# An antibody Fv against an HTH arsR-type domain-containing protein

Target, an HTH arsR-type domain-containing protein: MNESALDGVFHALSDPTRRAMLAQLAAGERNIGELAAPFAMSFAAASKHVKVLEGAGLVQRRVEGRSHICRIEPAPLAAADAWLRFYERFWNSRLDVLEGLLRNPP

Starting antibody Fv: VH: QVQLQESGAEVMKPGASVKISCKATGYTFTDGSYEWVKQRPGHGLEWIGEIFPETGVTYYNEKFKGKATFTADTSSNTAYMQLSSLTSEDSAVYYCARSTPDDSYWGQGTTLTVSS VL: DIELTQSPATLSVTPGDSVSLSCRASQSDRGIFHWYQQKSHESPRLLIKYAIIRESGIPSRFSGSGSGTDFTLSINSVETEDFGMYFCQQINDKTITFGGGTKLEIK

Predicted starting complex, target first:
């Protein structure tokens, strides 16, 4: 993936419906109709969300007969997590200073 | 353009100490961590540790505790590594690297030779 | 401690071949994972960050894949400038570990 890939991942995750769809796909593969059902939304609305997830690489689709089966792809989500955890390293240095002060107050 | 300029090659005697510098230009010195990496011929890369110039906090590979000491001078945008009690096992190329969430840039390397 | 095992130690190939380099972490711990290239007499340079993201200026023939403990660097149609050493790196809270490297050489 190129450098703009993280932009796509964070955009896809900025919507609560898409985050909930990813949670469903973490539990198993679904077709678009199955993804739509819990949200009381149209197939067309669910398809738009799935296209955003696919564009971010978070969802892959395969064809079995006439069914389009969606599955979660963990690697782009893991990359976004790793990127966020890099900032944690800088915050950990600040937290280590604070922890030292709390344990050994002046 | 981001650049890290390390100090020049050193030839030292056993038991001496050496201080290697890493001067940063082209970006904010305190926004990254500065790592030090050892490479001997025919060996891989060995992480020595890092310093966060903003806080002065250091982390060391346990193998190098007591051998290496890191400092940073924010007024000159320069990170330093001091190696003490030199032995022939310390002969290597030493890299500094600046790491941020988006980038990792490496200096040109400093060759250290320790010989009697 | 996390150990990174790279395999194979050496790959001998003809330009135009496609290759895969493996890096395995000894345990899954959600570490940050990068790939570096080091050509002869040069400093290492970042190729792939966060396991899958090409660094700016890296040709599209390079790609990274994997998560958890198993990571792969793929080079589609190797070019003569690609020969050299390839290292994986894992970054955890306060420690950083490099793999032993894979040497990519001309057959």

The site ran along a mostly helical stretch of the target, from P74 to V97, and took in the N-terminal residues M1 to L6. It offered an aromatic patch (W83, F86, Y87 and F90), several alanines, and charged residues including E3, D81, R85, R89, R94 and D96.

Numbering is sequential along each chain. Antibody residues are marked heavy-chain or light-chain, and unmarked residues belong to the target. All structures were predicted, and effects on binding came from scoring their interfaces, with nothing measured. Each candidate was built on the current lead, initially the starting Fv, and compared with it.

## The N-terminus and the edges of the site

The first candidate combined heavy-chain D to V at position 31 with light-chain I to T at position 52, and was predicted to weaken binding. Light-chain I52, in CDR-L2, had packed against M1, A75, P76 and A79, whereas the smaller, polar threonine kept only the backbone hydrogen bond to M1. Light-chain I53 picked up M1 and A79, and heavy-chain position 31 lost a faint contact with F90. The lost isoleucine packing seemed the likelier cause, though neither replacement was tried alone.

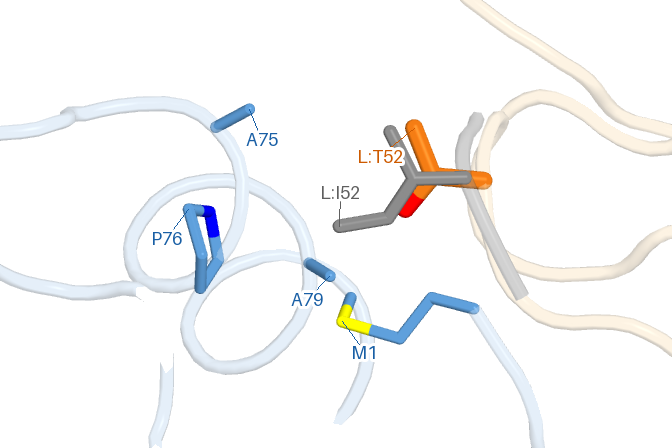
Light-chain I to T at position 52 beside M1, A75, P76 and A79, with the old side chain gray, the new one orange and target residues blue. Here and below, any dashes link polar atoms that lie close in one sampled model; a bond that most other predictions lack is treated as absent in the text.

Heavy-chain T to Q at position 55 scored about level with the current lead. Threonine in this CDR-H2 position had rested on R94. The longer glutamine kept that contact, reached V97 and hydrogen-bonded to S93, but the additions brought no clear benefit and it was not retained.

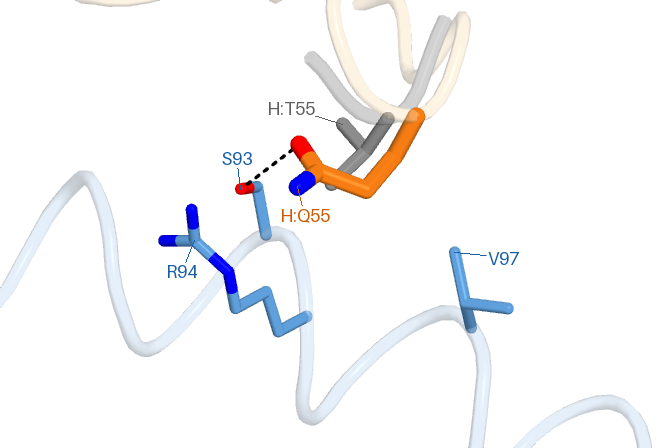
Heavy-chain T to Q at position 55, with S93, R94 and V97.

Pairing heavy-chain G to N at position 32 with light-chain R to G at position 54 left predicted binding essentially unchanged. Heavy-chain position 32 only grazed F90 either way. Light-chain position 54 held M1 through a backbone hydrogen bond, which needs no side chain and survived with glycine, although the neighboring bond from light-chain I52 disappeared.

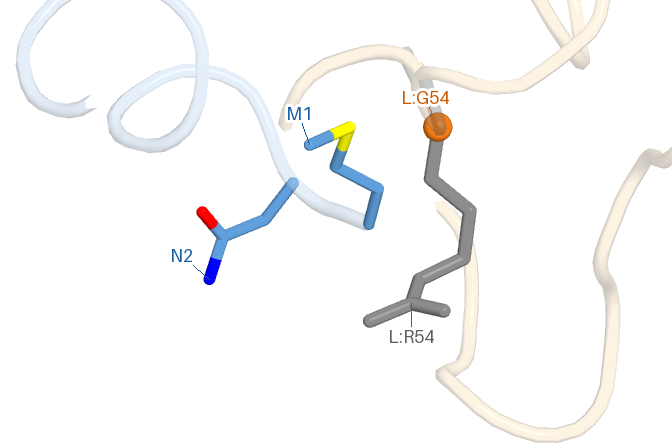
Light-chain R to G at position 54, near M1 and N2.

Two light-chain replacements, K to Y at position 49 and I to Q at position 53, together made little difference to the score. The framework lysine's salt bridge to E3 vanished, and the isoleucine's packing on E3 and L6 gave way to glancing contacts. Both backbone bonds to M1 went too. Meanwhile, heavy-chain T55 gained contacts with S93 and light-chain I91 with F86. Either these compensated, or the grip on the N-terminus contributed little.

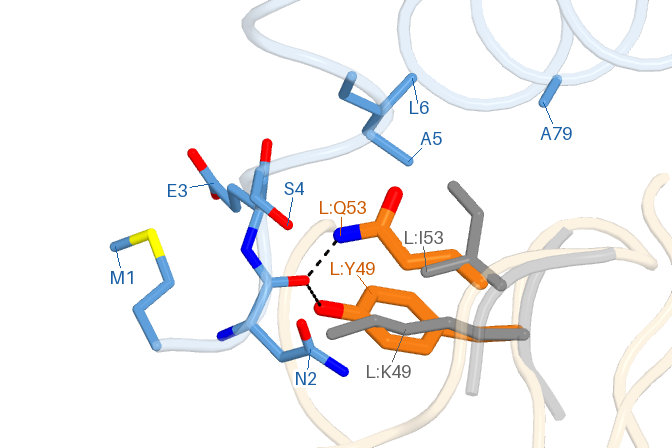
Light-chain K to Y at position 49 and I to Q at position 53, with M1 through L6 and A79.

## The helix from R89 to V97

Heavy-chain G to A at position 32 was neutral by the score. The added methyl group in CDR-H1 left the marginal contact with F90 as it was, and the glycine stayed.

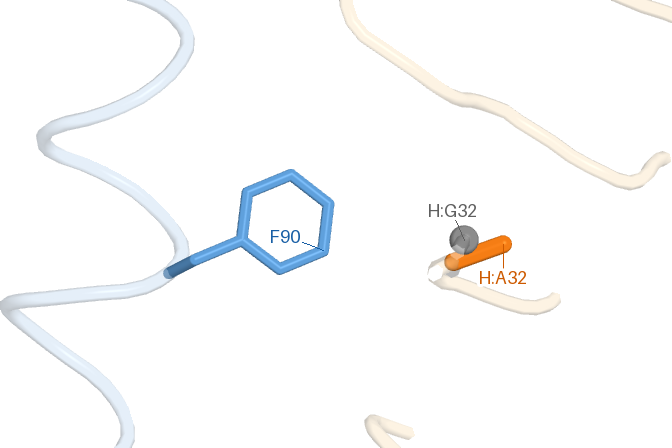
Heavy-chain G to A at position 32, near F90.

The candidate with heavy-chain F to E at position 52 and light-chain I to Y at position 91 was predicted to destabilize the complex severely. Heavy-chain F52 had lain against R89, F90 and S93, and light-chain I91 against R89. Afterward the antibody could not be placed reliably on the target, so no new contacts could be read. Swapping an aromatic ring for a charge may have removed essential packing, or the tyrosine may have crowded R89.

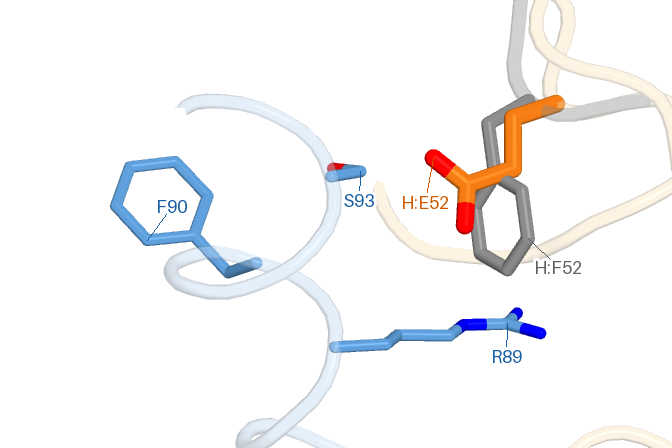
Heavy-chain F to E at position 52, with R89, F90 and S93.

Heavy-chain V to I at position 57, together with light-chain E to V at position 55, scored on a par with the current lead. The isoleucine extended its packing from S93 to V97, and the valine removed a negative charge from beside the negative E3. Both looked chemically sensible, but heavy-chain D102 lost its hydrogen bond to W83 and there was no net gain.

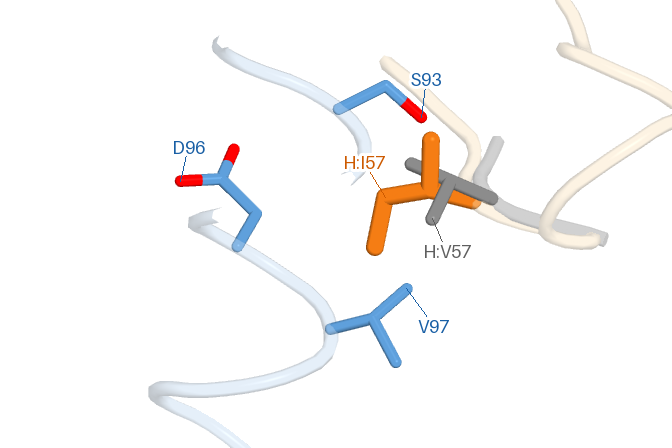
Heavy-chain V to I at position 57, with S93, D96 and V97.

Predicted binding hardly moved with heavy-chain E to L at position 54. A salt bridge to R94 became a faint touch, while light-chain I91 gained packing on F86. The bridge appeared dispensable, perhaps because water competes well for charge pairs at the edge of an interface. The starting Fv remained the current lead.

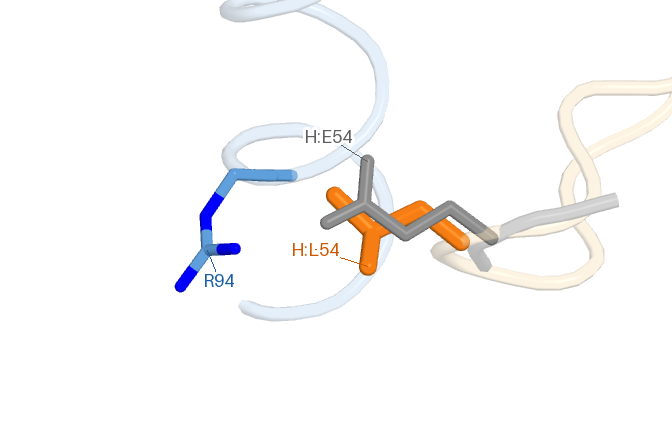
Heavy-chain E to L at position 54, beside R94.

## Around E3 and the aromatic patch

Light-chain E to P at position 55 was predicted to strengthen binding and became part of the current lead. The glutamate's like-charge approach to E3 was gone, proline only brushed that residue, and heavy-chain T55 gained packing on S93. Relief of repulsion probably helped, but valine had also removed the charge without a gain. Proline may additionally have steadied CDR-L2, or the valine's benefit may have been masked by its partner replacement.

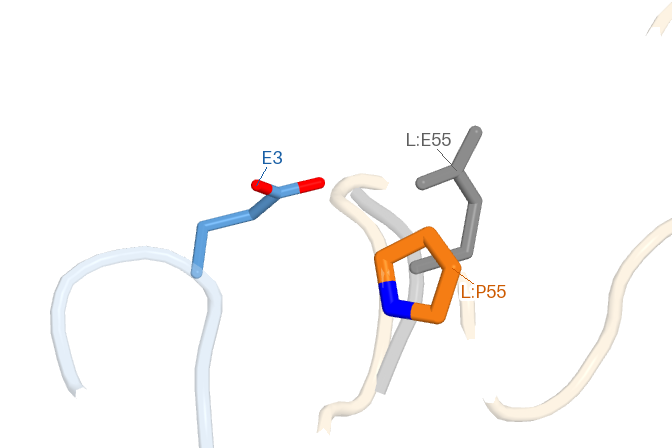
Light-chain E to P at position 55, near E3.

A candidate carrying two heavy-chain replacements, E to W at position 54 and P to M at position 101, scored below the new lead. Tryptophan packed on R94 in place of the salt bridge, and methionine in CDR-H3 met W83, F86 and Y87 just as proline had. These contacts did not explain the decline. Since leucine had shed the same bridge harmlessly, tryptophan's bulk or the loss of proline's rigidity were more plausible causes.

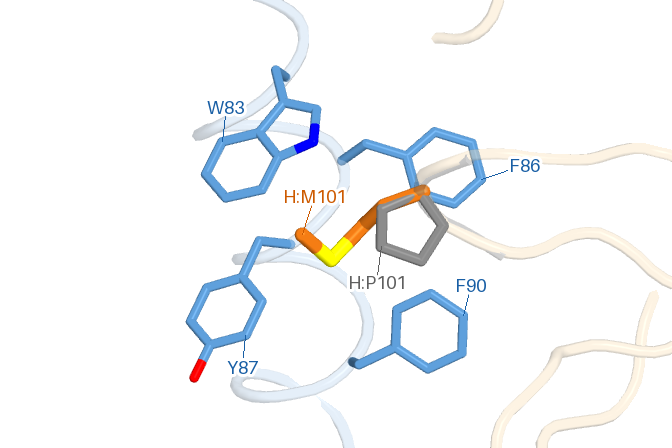
Heavy-chain P to M at position 101, with W83, F86, Y87 and F90.

Heavy-chain S to L at position 99 neither raised nor lowered the score appreciably, and was set aside. Serine had only skimmed F86 and F90, while leucine packed on F86. However, heavy-chain P101 lost W83 and light-chain I32 lost R85, which suggested that packing had merely been redistributed.

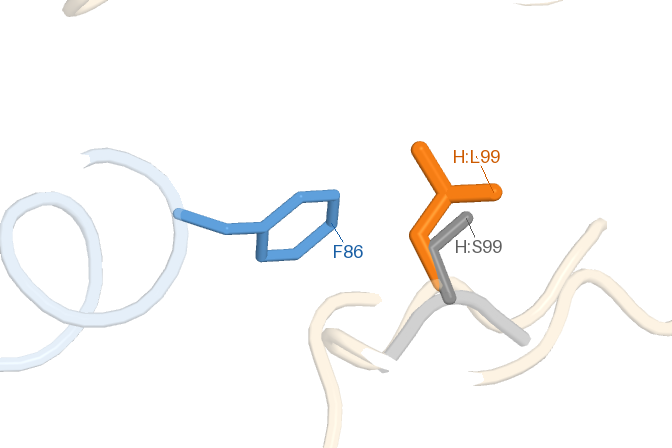
Heavy-chain S to L at position 99, beside F86.

With light-chain N to G at position 92, the complex was predicted to be about as stable as before. This CDR-L3 position had minimal contact with R89 in both forms, so the asparagine apparently contributed little.

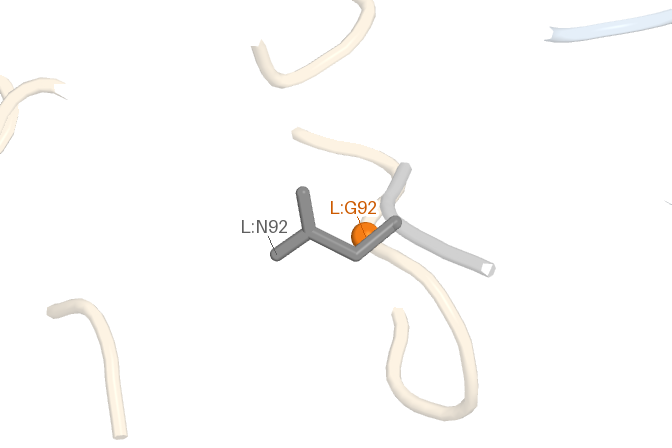
Light-chain N to G at position 92, with no target residue close enough to be drawn.

Heavy-chain G to A at position 32 returned, now alongside the lead's light-chain P55, and again produced no clear change in score. Like glycine, alanine scarcely reached F90, and the current lead stood.

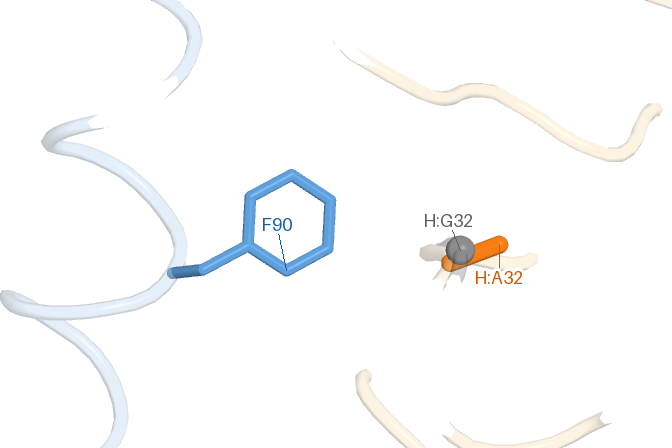
Heavy-chain G to A at position 32, shown with F90.

## The surface from A79 to F90

Light-chain Y to A at position 50 was predicted to weaken binding greatly. The tyrosine in CDR-L2 had covered A79, A82, W83 and F86, and alanine reached only A79. Light-chain I32 also lost R85, and heavy-chain D102 came close to the like-charged E3. New packing by light-chain I53 on M1 and E3 did not make up the loss. This single replacement pointed to the ring as an anchor, probably because small alanines on the target leave room for it to lie against the helix and meet the aromatic residues.

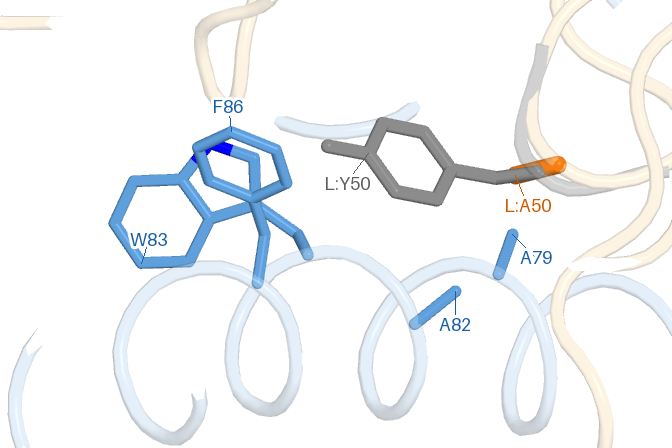
Light-chain Y to A at position 50, with A79, A82, W83 and F86.

Heavy-chain P to K at position 101 plus light-chain I to V at position 32 was inferior by the score. Lysine kept W83 and F86 but lost Y87, and brought a charge to a largely nonpolar patch. The shorter valine in CDR-L1 kept A82 and F86 but lost R85. Both candidates that removed this proline had scored lower, which hinted that it mattered, though each carried a second replacement.

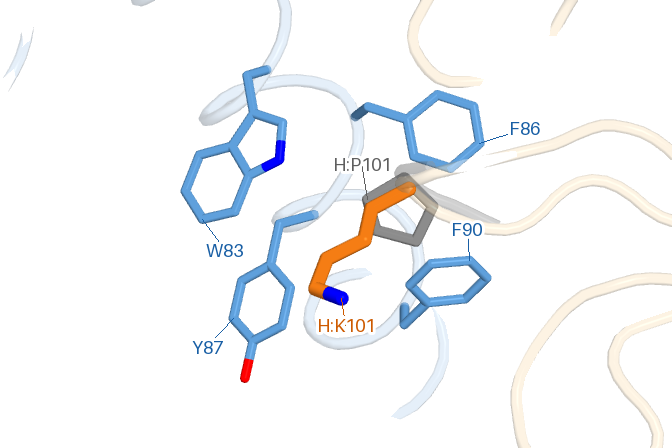
Heavy-chain P to K at position 101, among W83, F86, Y87 and F90.

Combining heavy-chain G to A at position 32 with heavy-chain S to L at position 99 was predicted to stabilize the complex, and both entered the current lead. Leucine again packed on F86, and alanine still only grazed F90. The gains lay elsewhere: heavy-chain S33 hydrogen-bonded to R89, heavy-chain E35 formed a salt bridge with it, and light-chain S67 met A75. These seemed to outweigh the contacts lost by heavy-chain P101 with W83, light-chain I32 with R85 and light-chain Y50 with F86. Each replacement had been neutral alone, so the pair may have jointly reshaped the loops around R89.

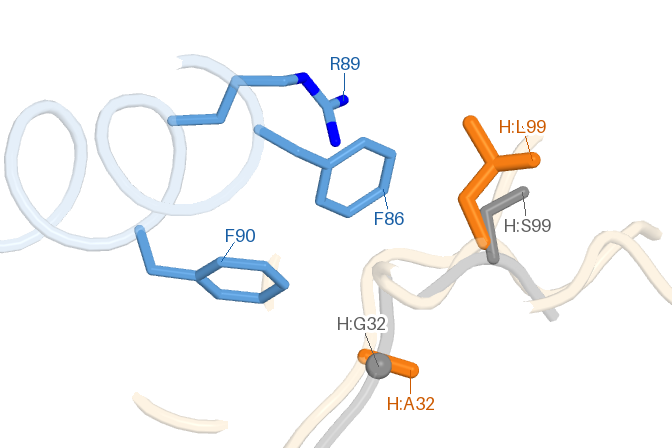
Heavy-chain G to A at position 32 and S to L at position 99, with F86, R89 and F90.

Light-chain I to D at position 91 scored far below that lead. Isoleucine's packing on R89 became a salt bridge, heavy-chain P101 regained W83, and light-chain K94 lost its bridge to D96. R89 already paired with heavy-chain E35 and E50, so a third carboxylate may have crowded like charges and paid more to shed water than it recovered. The long nonpolar stem of arginine appeared better served by isoleucine.

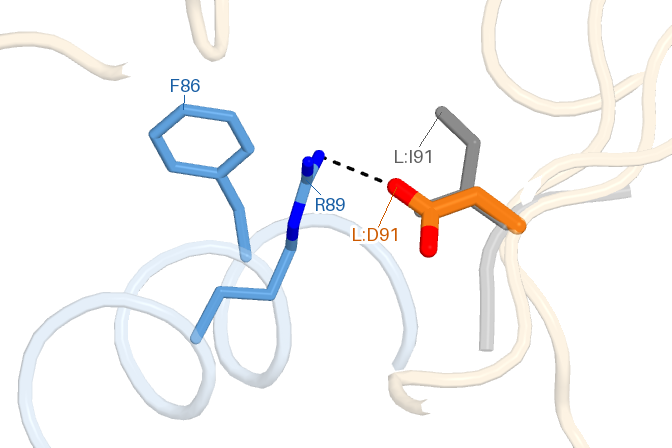
Light-chain I to D at position 91, with F86 and R89.

## The whole interface

The best design carried light-chain P55, heavy-chain A32 and heavy-chain L99. It scored far above the starting Fv, although its predicted interface was only moderately confident.

Final Fv: VH: QVQLQESGAEVMKPGASVKISCKATGYTFTDASYEWVKQRPGHGLEWIGEIFPETGVTYYNEKFKGKATFTADTSSNTAYMQLSSLTSEDSAVYYCARLTPDDSYWGQGTTLTVSS VL: DIELTQSPATLSVTPGDSVSLSCRASQSDRGIFHWYQQKSHESPRLLIKYAIIRPSGIPSRFSGSGSGTDFTLSINSVETEDFGMYFCQQINDKTITFGGGTKLEIK

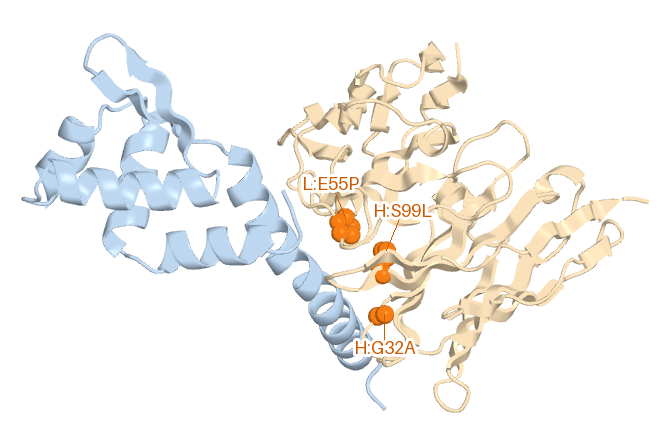
The whole final complex, with the target pale blue, the binder pale orange and side chains that differ from the start as orange spheres.

The predictions favored nonpolar coverage from A75 to F90. The clearest need was a large aromatic side chain at light-chain position 50, over A79, A82 and W83. Heavy-chain F52, heavy-chain P101 and light-chain I52 also looked worth keeping, though that evidence came from paired replacements. Leucine at heavy-chain position 99, against F86, helped only together with alanine at heavy-chain position 32.

Around R89, the models favored mixed chemistry: heavy-chain S33, E35 and E50 as polar partners, with heavy-chain F52 and light-chain I91 supplying packing. Near E3, they preferred proline to glutamate at light-chain position 55. The salt bridges to E3 and R94 appeared more negotiable, and extra contacts with V97 earned little. The predictions argued against trimming the nonpolar anchors or trading their packing for charge, even when the new charge formed a salt bridge.